Reading an Interface One Residue at a Time: A Minibinder Against a Response Regulator Receiver

The target is a response regulator receiver from Pseudodesulfovibrio, possibly one domain of a longer protein. Receiver domains typically pass on signals through phosphorylation of a conserved aspartate.

Target sequence: MKILLVDDEVELVSAMAERLQLRGYDADWTDSGDDALVMARTCSYDLAVLDIRMPKISGLELKRRLFELCPSMKFIFLSGQGSESDFKEGCAGGVCYLIKPIRIEDLVARIEEDATHGGDQ

The binder is a minibinder of 71 residues.

Starting design: GRVLGARREAPNTAVVLGLDDEGERFTLRWLFRPRSADPARAQAQLEAFAQKHFDQLLGTYEDRRAARRRQ

Predicted complex (target, then binder):
């Protein structure tokens, strides 16, 4: 399984990718939706972890475009507290949500749930 | 744990000095891209980031340490 992490806070996304890599995951990162779309053109990523709030393009819109390119791709959204807290942690329809601040153990658990997804939504 | 200090080292690197949950000092170097060319604004950005995301920085330090011990 190959993972793409996208978040405009380069310090967070690069650290998160490193922590996944140290745990044996094949993870790449970028801080830009445009770069994410370029990187995903070969459909080599099975899972995208997307921050919802980013400049230029929201994670929701980025997911829509990535899904058009790669219909088999799964998604995890990282949501801030506040008004975005209307997104509840969970999975539905191949899309999962985590609420910031993100603990690596919670991200890993969500990744493994998506990889073995076949149960109830 | 908590931040004791943070500084920029190279164009895209910062170092934090902190205390872990046992009160032991640690240092961590990580990727940091300043949003401003102004040194005072860049330092303020760094300090705010280190305070806000201390648990992520500590977790990165611990993960790197654990990975080295598996060598």
């Amino acid at each position: 399984m190959k993972i793409l992490l996208v978040d405009d806070e380069v310090e967070l996304v690069s650290a998160m990718a490193e922590r996944l890599q140290l745990r044996g995951y094949d993870a790449d990162w970028t801080d830009s939706g445009d770069d994410a779309l370029v990187m995903a053109r070969t459909c080599s990523y099975d899972l995208a972890v997307l921050d919802i709030r980013m400049p230029k393009i929201s994670g929701l819109e980025l997911k829509r475009r990535l899904f058009e390119l790669c219909p088999s791709m799964k998604f995890i959204f990282l949501s801030g507290q506040g008004s975005e807290s209307d997104f509840k942690e969970g999975c539905a329809g191949g899309v999962c949500y985590l609420i910031k601040p993100i603990r690596i153990e919670d991200l890993v658990a969500r990744i493994e749930e998506d990889a073995t997804h076949g149960g109830d939504q | 744990g908590r931040v004791l200090g943070a500084r920029r080292e190279a164009p895209n690197t910062a170092v934090v000095l902190g205390l872990d949950d046992e009160g032991e000092r640690f240092t961590l170097r990580w990727l940091f891209r300043p949003r401003s060319a102004d040194p005072a604004r860049a330092q303020a950005q760094l300090e705010a980031f280190a305070q806000k995301h201390f648990d992520q920085l500590l977790g990165t330090y611990e993960d790197r340490r654990a990975a080295r011990r598996r060598q």

Everything below, structures and outcomes alike, comes from computation: each result is a predicted change in binding, and nothing has been measured.

In the model, the starting design meets the target through two regions. The first is a strand and the loop after it. There W30 and F32 pack on the target's E11, L31 packs on the target's V10 and W29, and R33 does three jobs: it packs on V10, its backbone hydrogen-bonds to E11, and its side chain forms a salt bridge with D31. The second region is a long helix. Its F49 packs on the target's E11 and L12, H53 packs on L12, D63 pairs with the target's R19 and R23, R64 pairs with E18, and the side chain of R70 hydrogen-bonds to the backbone of L22. The target's surface is therefore mixed: acidic at E11, E18 and D31, basic at R19 and R23, and greasy at V10, L12 and W29.

Each variant below makes one change to the working design, which is the best design so far. A change is kept only if predicted binding improves.

1. F32P. This variant is predicted to bind far more weakly than the working design, which stays as it is. F32 sits in the loop and packs on the target's E11. With P32 the model no longer places the binder with confidence, so no new contacts can be read. Proline has no aromatic ring, and losing that flat surface is a likely reason.

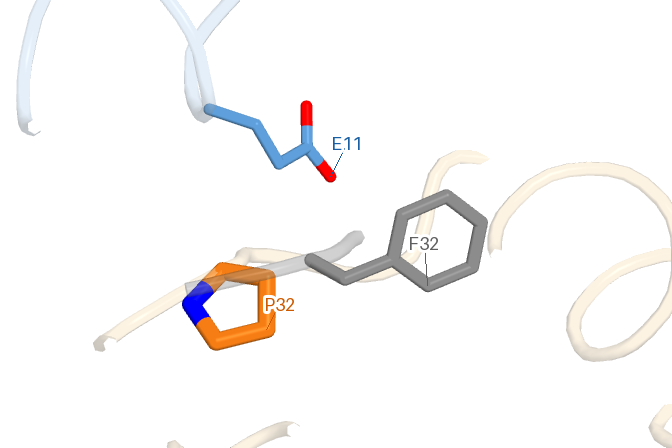
Close-up of F32P with the target's E11; the old side chain is gray, the new one orange and the target's residue blue. Only one of the repeated predictions is pictured each time, with dashes for its possible hydrogen bonds; a bond that most other predictions lack is treated as absent in the text.

2. R33E. The change is expected to reduce affinity severely, and the working design keeps R33. This loop residue packs on the target's V10, bonds to E11 through its backbone and pairs with D31. E33 leaves the complex without a trustworthy pose. The charge is now negative and faces acidic residues, so repulsion probably contributes.

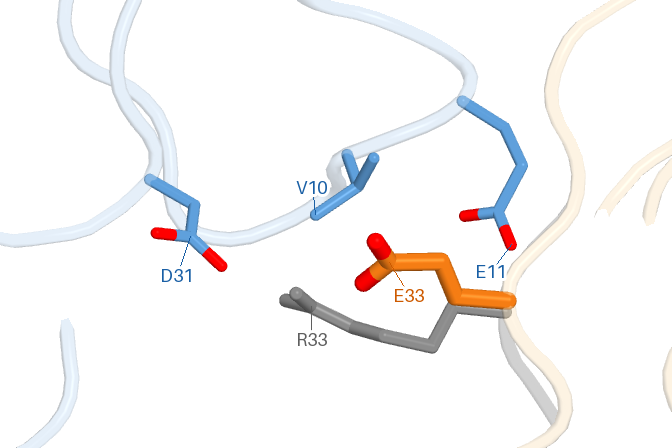
Close-up of R33E with the target's V10, E11 and D31.

3. G59T. Predicted binding is much weaker, and G59 is retained. This helix position has only a slight contact with the target's R19. Once threonine is there, the predicted complex loses its confidence. Glycine has no side chain, so the added bulk may be hard to fit where helix and target run close.

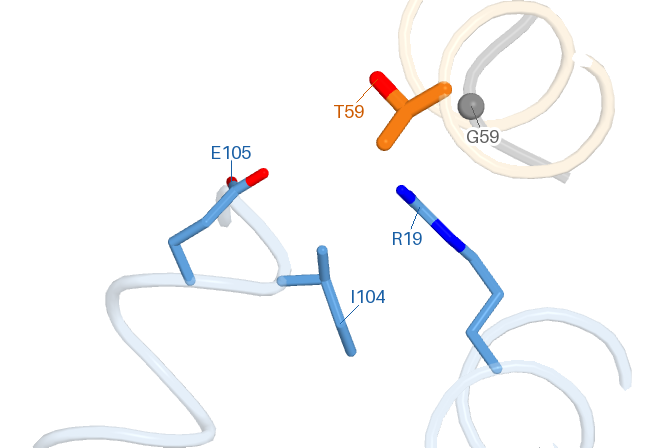
Close-up of G59T, laid onto the earlier design's pose, with the target's R19, I104 and E105.

4. T60Y. The modelled interface deteriorates badly, and T60 stays. Next along the helix, T60 lightly grazes the target's A15, E18 and R19. Y60 gives no dependable pose. Tyrosine is far larger than threonine, and this spot perhaps cannot take the extra size.

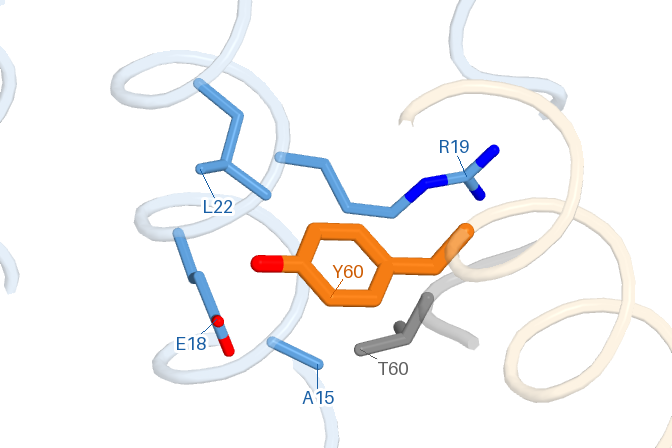
Close-up of T60Y, laid onto the earlier design's pose, with the target's A15, E18, R19 and L22.

5. F32H. Predicted binding is essentially unchanged, so the working design keeps F32. H32 still packs on the target's E11 and adds a hydrogen bond to it. Elsewhere, the binder's R35 pairs with E11, K52 pairs with E9, and Q56 hydrogen-bonds to the backbone of I102, while F49 gives up its packing on E11 and L12. Gains and losses may roughly cancel. Histidine is also aromatic, unlike the proline tried here before.

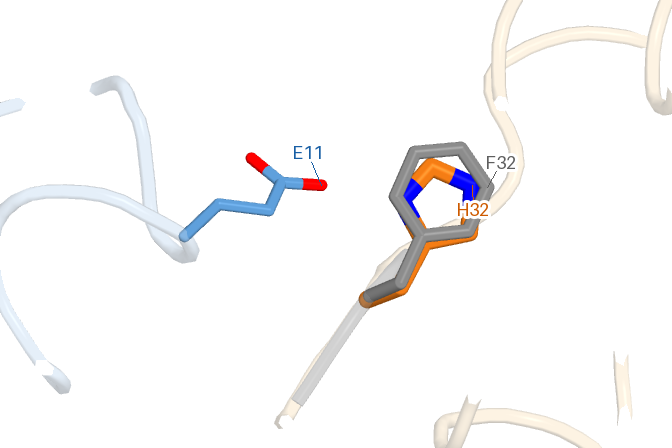
Close-up of F32H with the target's E11.

6. F32R. This change is predicted to diminish binding greatly, and F32 remains. The phenylalanine's packing on the target's E11 is replaced by an arrangement the model cannot settle. Arginine's charge is opposite to that of E11, yet this does not rescue the variant. Across the three changes at this position, an aromatic ring seems to matter more than a positive charge.

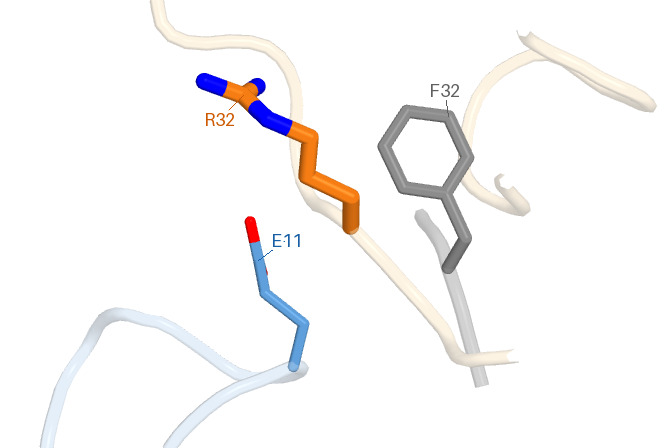
Close-up of F32R with the target's E11.

7. R64E. The variant is expected to have far lower affinity, so R64 is kept. On the helix, R64 packs on the target's E18 and forms a salt bridge with it. E64 puts a negative charge beside another negative charge, and the confident pose disappears. Repulsion in place of attraction is the simplest inference.

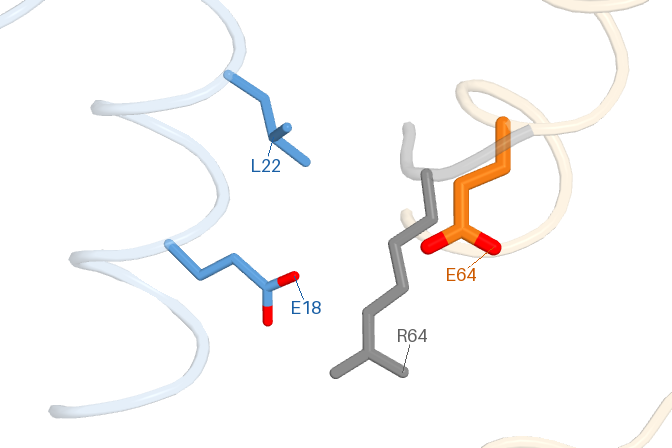
Close-up of R64E, laid onto the earlier design's pose, with the target's E18 and L22.

8. H53Q. The variant is predicted to bind much more weakly, and the working design is unaltered. H53 faces the target from the helix and packs on L12. With Q53 the complex is no longer predicted reliably. Glutamine is polar and has no ring, so it probably makes a poorer partner for a greasy leucine.

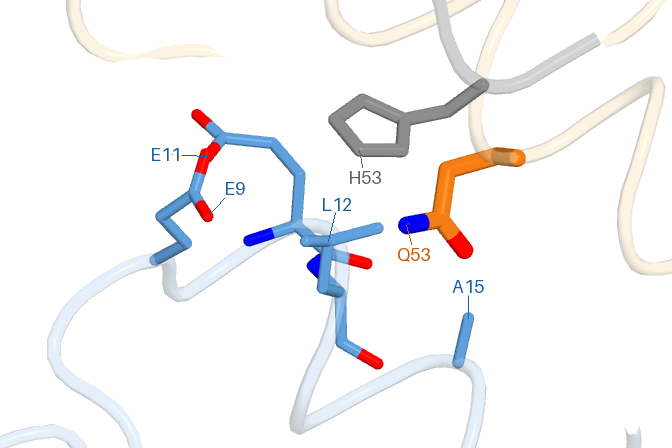
Close-up of H53Q, laid onto the earlier design's pose, with the target's E9, E11, L12 and A15.

9. R33H. The modelled interface deteriorates, though less drastically than with R33E, and R33 stays. H33 keeps the packing on the target's V10 and the backbone hydrogen bond to E11, but the salt bridge with D31 is gone. Elsewhere, R35 pairs with E11 and H53 hydrogen-bonds to E9, while F49 loses its packing on L12. Histidine is mostly uncharged at neutral pH, so the weaker pull on D31 plausibly costs affinity.

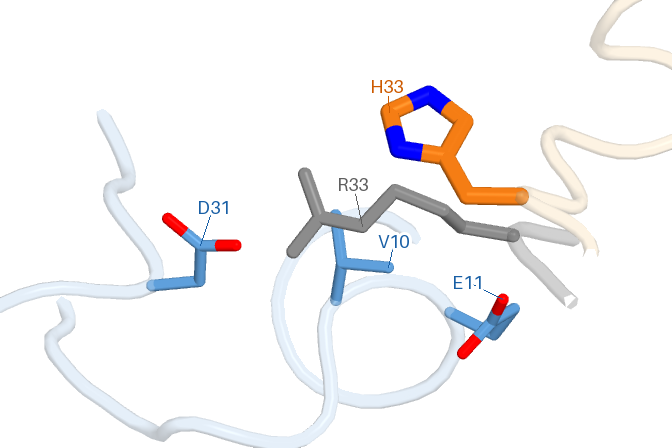
Close-up of R33H with the target's V10, E11 and D31.

10. Q51N. This change is expected to enhance affinity, and N51 is carried forward into the working design. Neither Q51 nor N51, both on the helix, has a steady contact with the target. The one recorded gain is elsewhere: R35, in the loop, now forms a salt bridge with the target's E11. That may help, but the contacts do not show how a change at position 51 would bring it about.

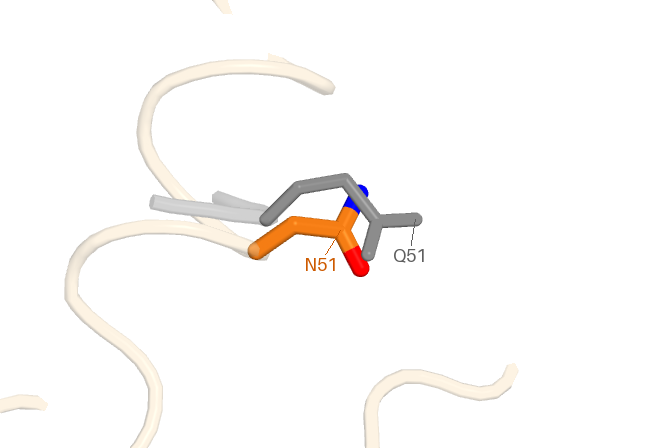
Close-up of Q51N, where no target residue lies close enough to be drawn.

11. F49M. Predicted binding is weaker, and F49 is retained. In the working design F49 packs on the target's E9, E11 and L12; M49 packs on E9 alone. W30 gains a hydrogen bond to the backbone of E11, L31 packs on V10 and K52 pairs with E9, but R35 loses its salt bridge with E11. Methionine is greasy but not aromatic, and it seems to cover less of this patch.

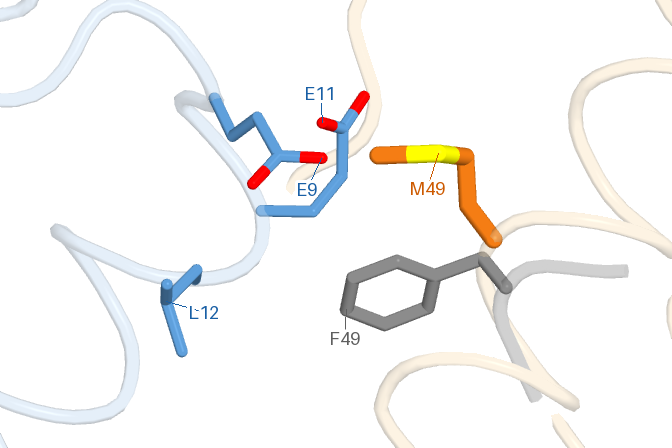
Close-up of F49M with the target's E9, E11 and L12.

12. R35Y. The variant is predicted to bind far more weakly, so R35 remains. In the working design this loop residue pairs with the target's E11, whereas Y35 has no steady contact. Tyrosine carries no positive charge to offer the acidic residues nearby, which is a reasonable explanation for the loss.

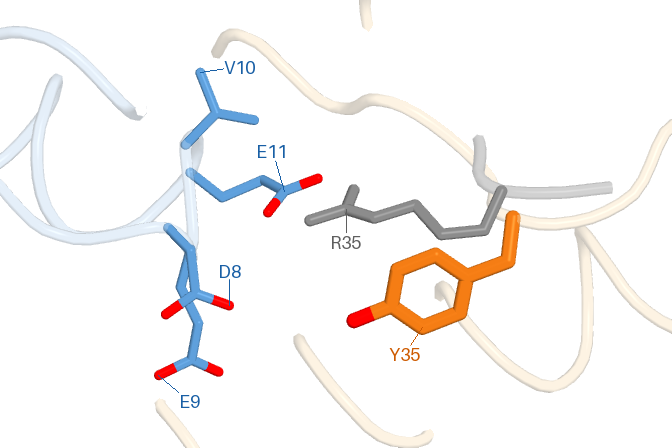
Close-up of R35Y with the target's D8, E9, V10 and E11.

13. W30Y. Predicted binding stays about level, and W30 is kept. On the strand, W30 packs on the target's E11, while Y30 only skims it. L31 gains packing on V10, and R35 loses its salt bridge with E11. Since that loss carries no clear penalty here, the salt bridge alone probably does not decide predicted affinity.

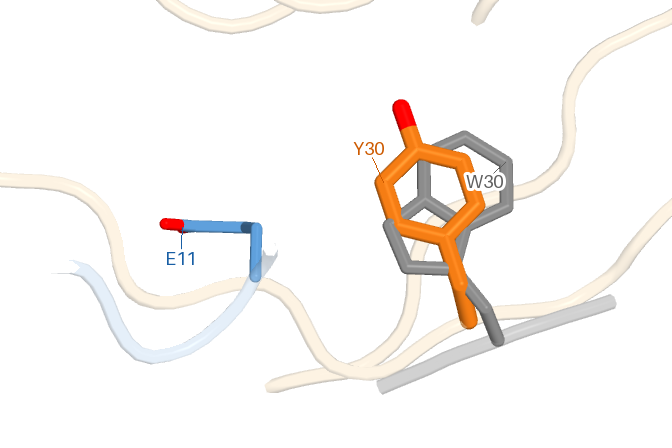
Close-up of W30Y with the target's E11.

14. R33A. The change is expected to reduce affinity strongly, and R33 stays in place. A33 keeps the backbone hydrogen bond to the target's E11, and L31 gains packing on V10. What disappears is the side chain's own packing on V10 and its salt bridge with D31. The backbone bond is evidently not enough in the model; the long, charged side chain appears to matter.

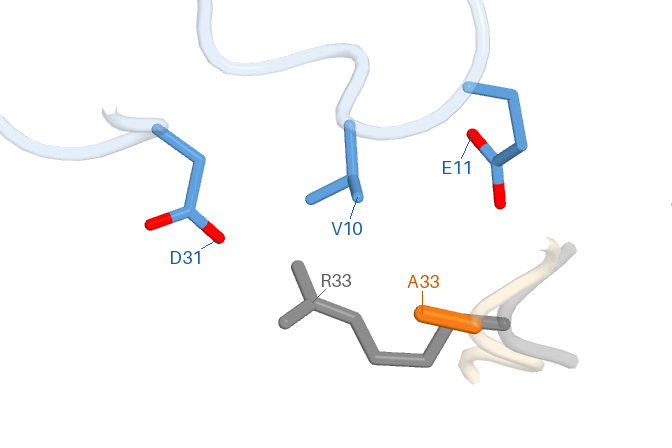
Close-up of R33A with the target's V10, E11 and D31.

15. W30F. Predicted binding is stronger, and F30 joins N51 in the working design. W30 packs on the target's E11, yet F30 has no steady contact at all. Elsewhere, L31 packs on V10 and R64 packs on E18. These gains may contribute, but the contacts do not fully explain the improvement.

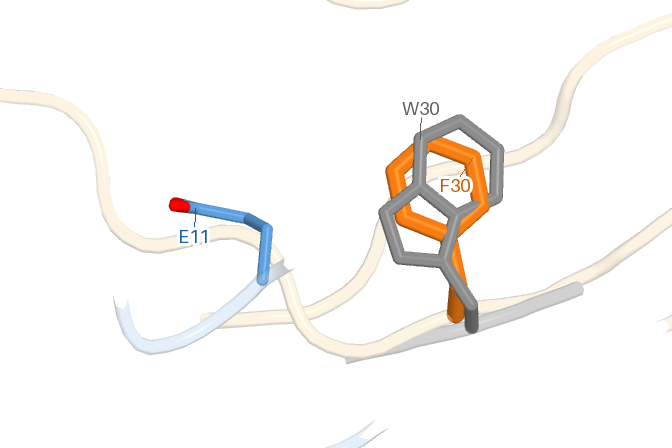
Close-up of W30F with the target's E11.

16. R33K. The predicted affinity is nearly the same, so the working design keeps R33. K33 preserves all three roles: packing on the target's V10, the backbone hydrogen bond to E11 and the salt bridge with D31. Q56 gains packing on A15, while R70 loses its hydrogen bond to the backbone of L22. Lysine is also long and positively charged, which probably explains why it substitutes so well.

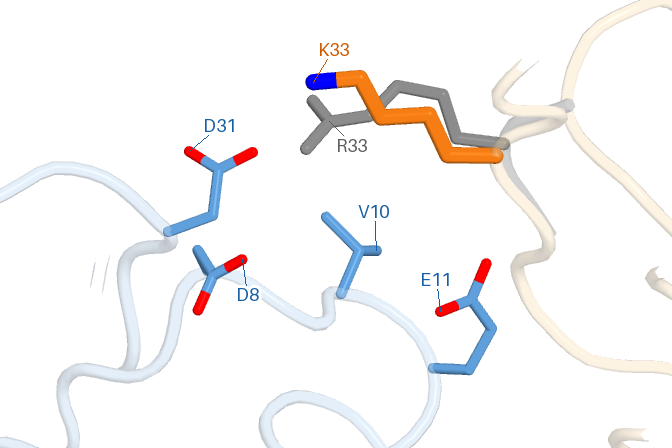
Close-up of R33K with the target's D8, V10, E11 and D31.

17. D63S. The modelled interface deteriorates severely, and D63 is kept. This helix residue forms salt bridges with the target's R19 and R23. Serine is polar but uncharged, so it cannot replace them, and the pose is no longer confident. Losing the negative charge opposite two arginines is the likely cause.

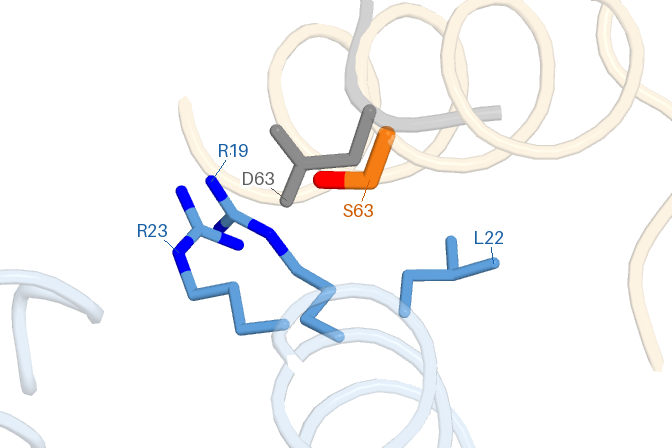
Close-up of D63S, laid onto the earlier design's pose, with the target's R19, L22 and R23.

18. R33F. This change is predicted to diminish binding greatly, and R33 is retained. F33 yields no pose the model can stand behind, in place of the packing on V10, the backbone bond to E11 and the salt bridge with D31. Phenylalanine offers size without charge, and size alone does not appear to satisfy this acidic corner.

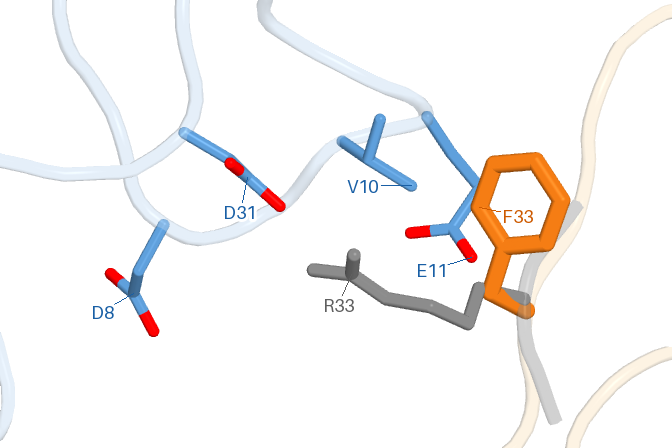
Close-up of R33F, laid onto the earlier design's pose, with the target's D8, V10, E11 and D31.

The overall best is the starting design with two changes, Q51N and W30F. It is predicted to bind far more tightly than the start, and its modelled interface is confident.

Final design: GRVLGARREAPNTAVVLGLDDEGERFTLRFLFRPRSADPARAQAQLEAFANKHFDQLLGTYEDRRAARRRQ

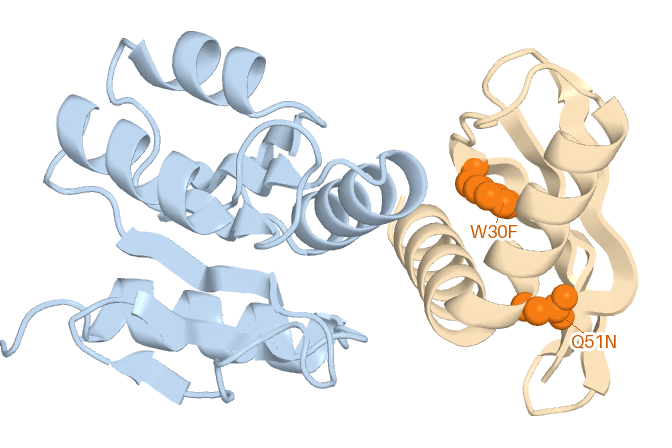
The whole final complex, with the target pale blue, the binder pale orange, and the side chains that differ from the start shown as orange spheres.

What does this target want from a binder? The predictions favor matching its charges first. At position 33 they favor a long, positive side chain that can reach the target's D31: arginine and lysine score alike, histidine is weaker, and alanine, phenylalanine and glutamate are much weaker. Position 64 favors a positive charge facing E18, and position 63 a negative one facing R19 and R23, though each rests on a single variant. Position 35 favors arginine over tyrosine, but its salt bridge with E11 comes and goes between models and is not among the final design's steady contacts.

Next come the rings. Position 32 favors an aromatic side chain against E11, with phenylalanine and histidine about equal and proline and arginine much worse. Position 49 favors phenylalanine over methionine across E11 and L12, and position 53 favors histidine over glutamine against L12. At position 30, phenylalanine is preferred to tryptophan, and tyrosine merely equals tryptophan, so packing on E11 from there seems unnecessary.

The predictions also advise against adding bulk at G59 and T60, and against placing negative charge opposite the target's acidic residues. Finally, Q51N is a reminder that a position without steady contacts can still shift the prediction, for reasons the contacts leave open.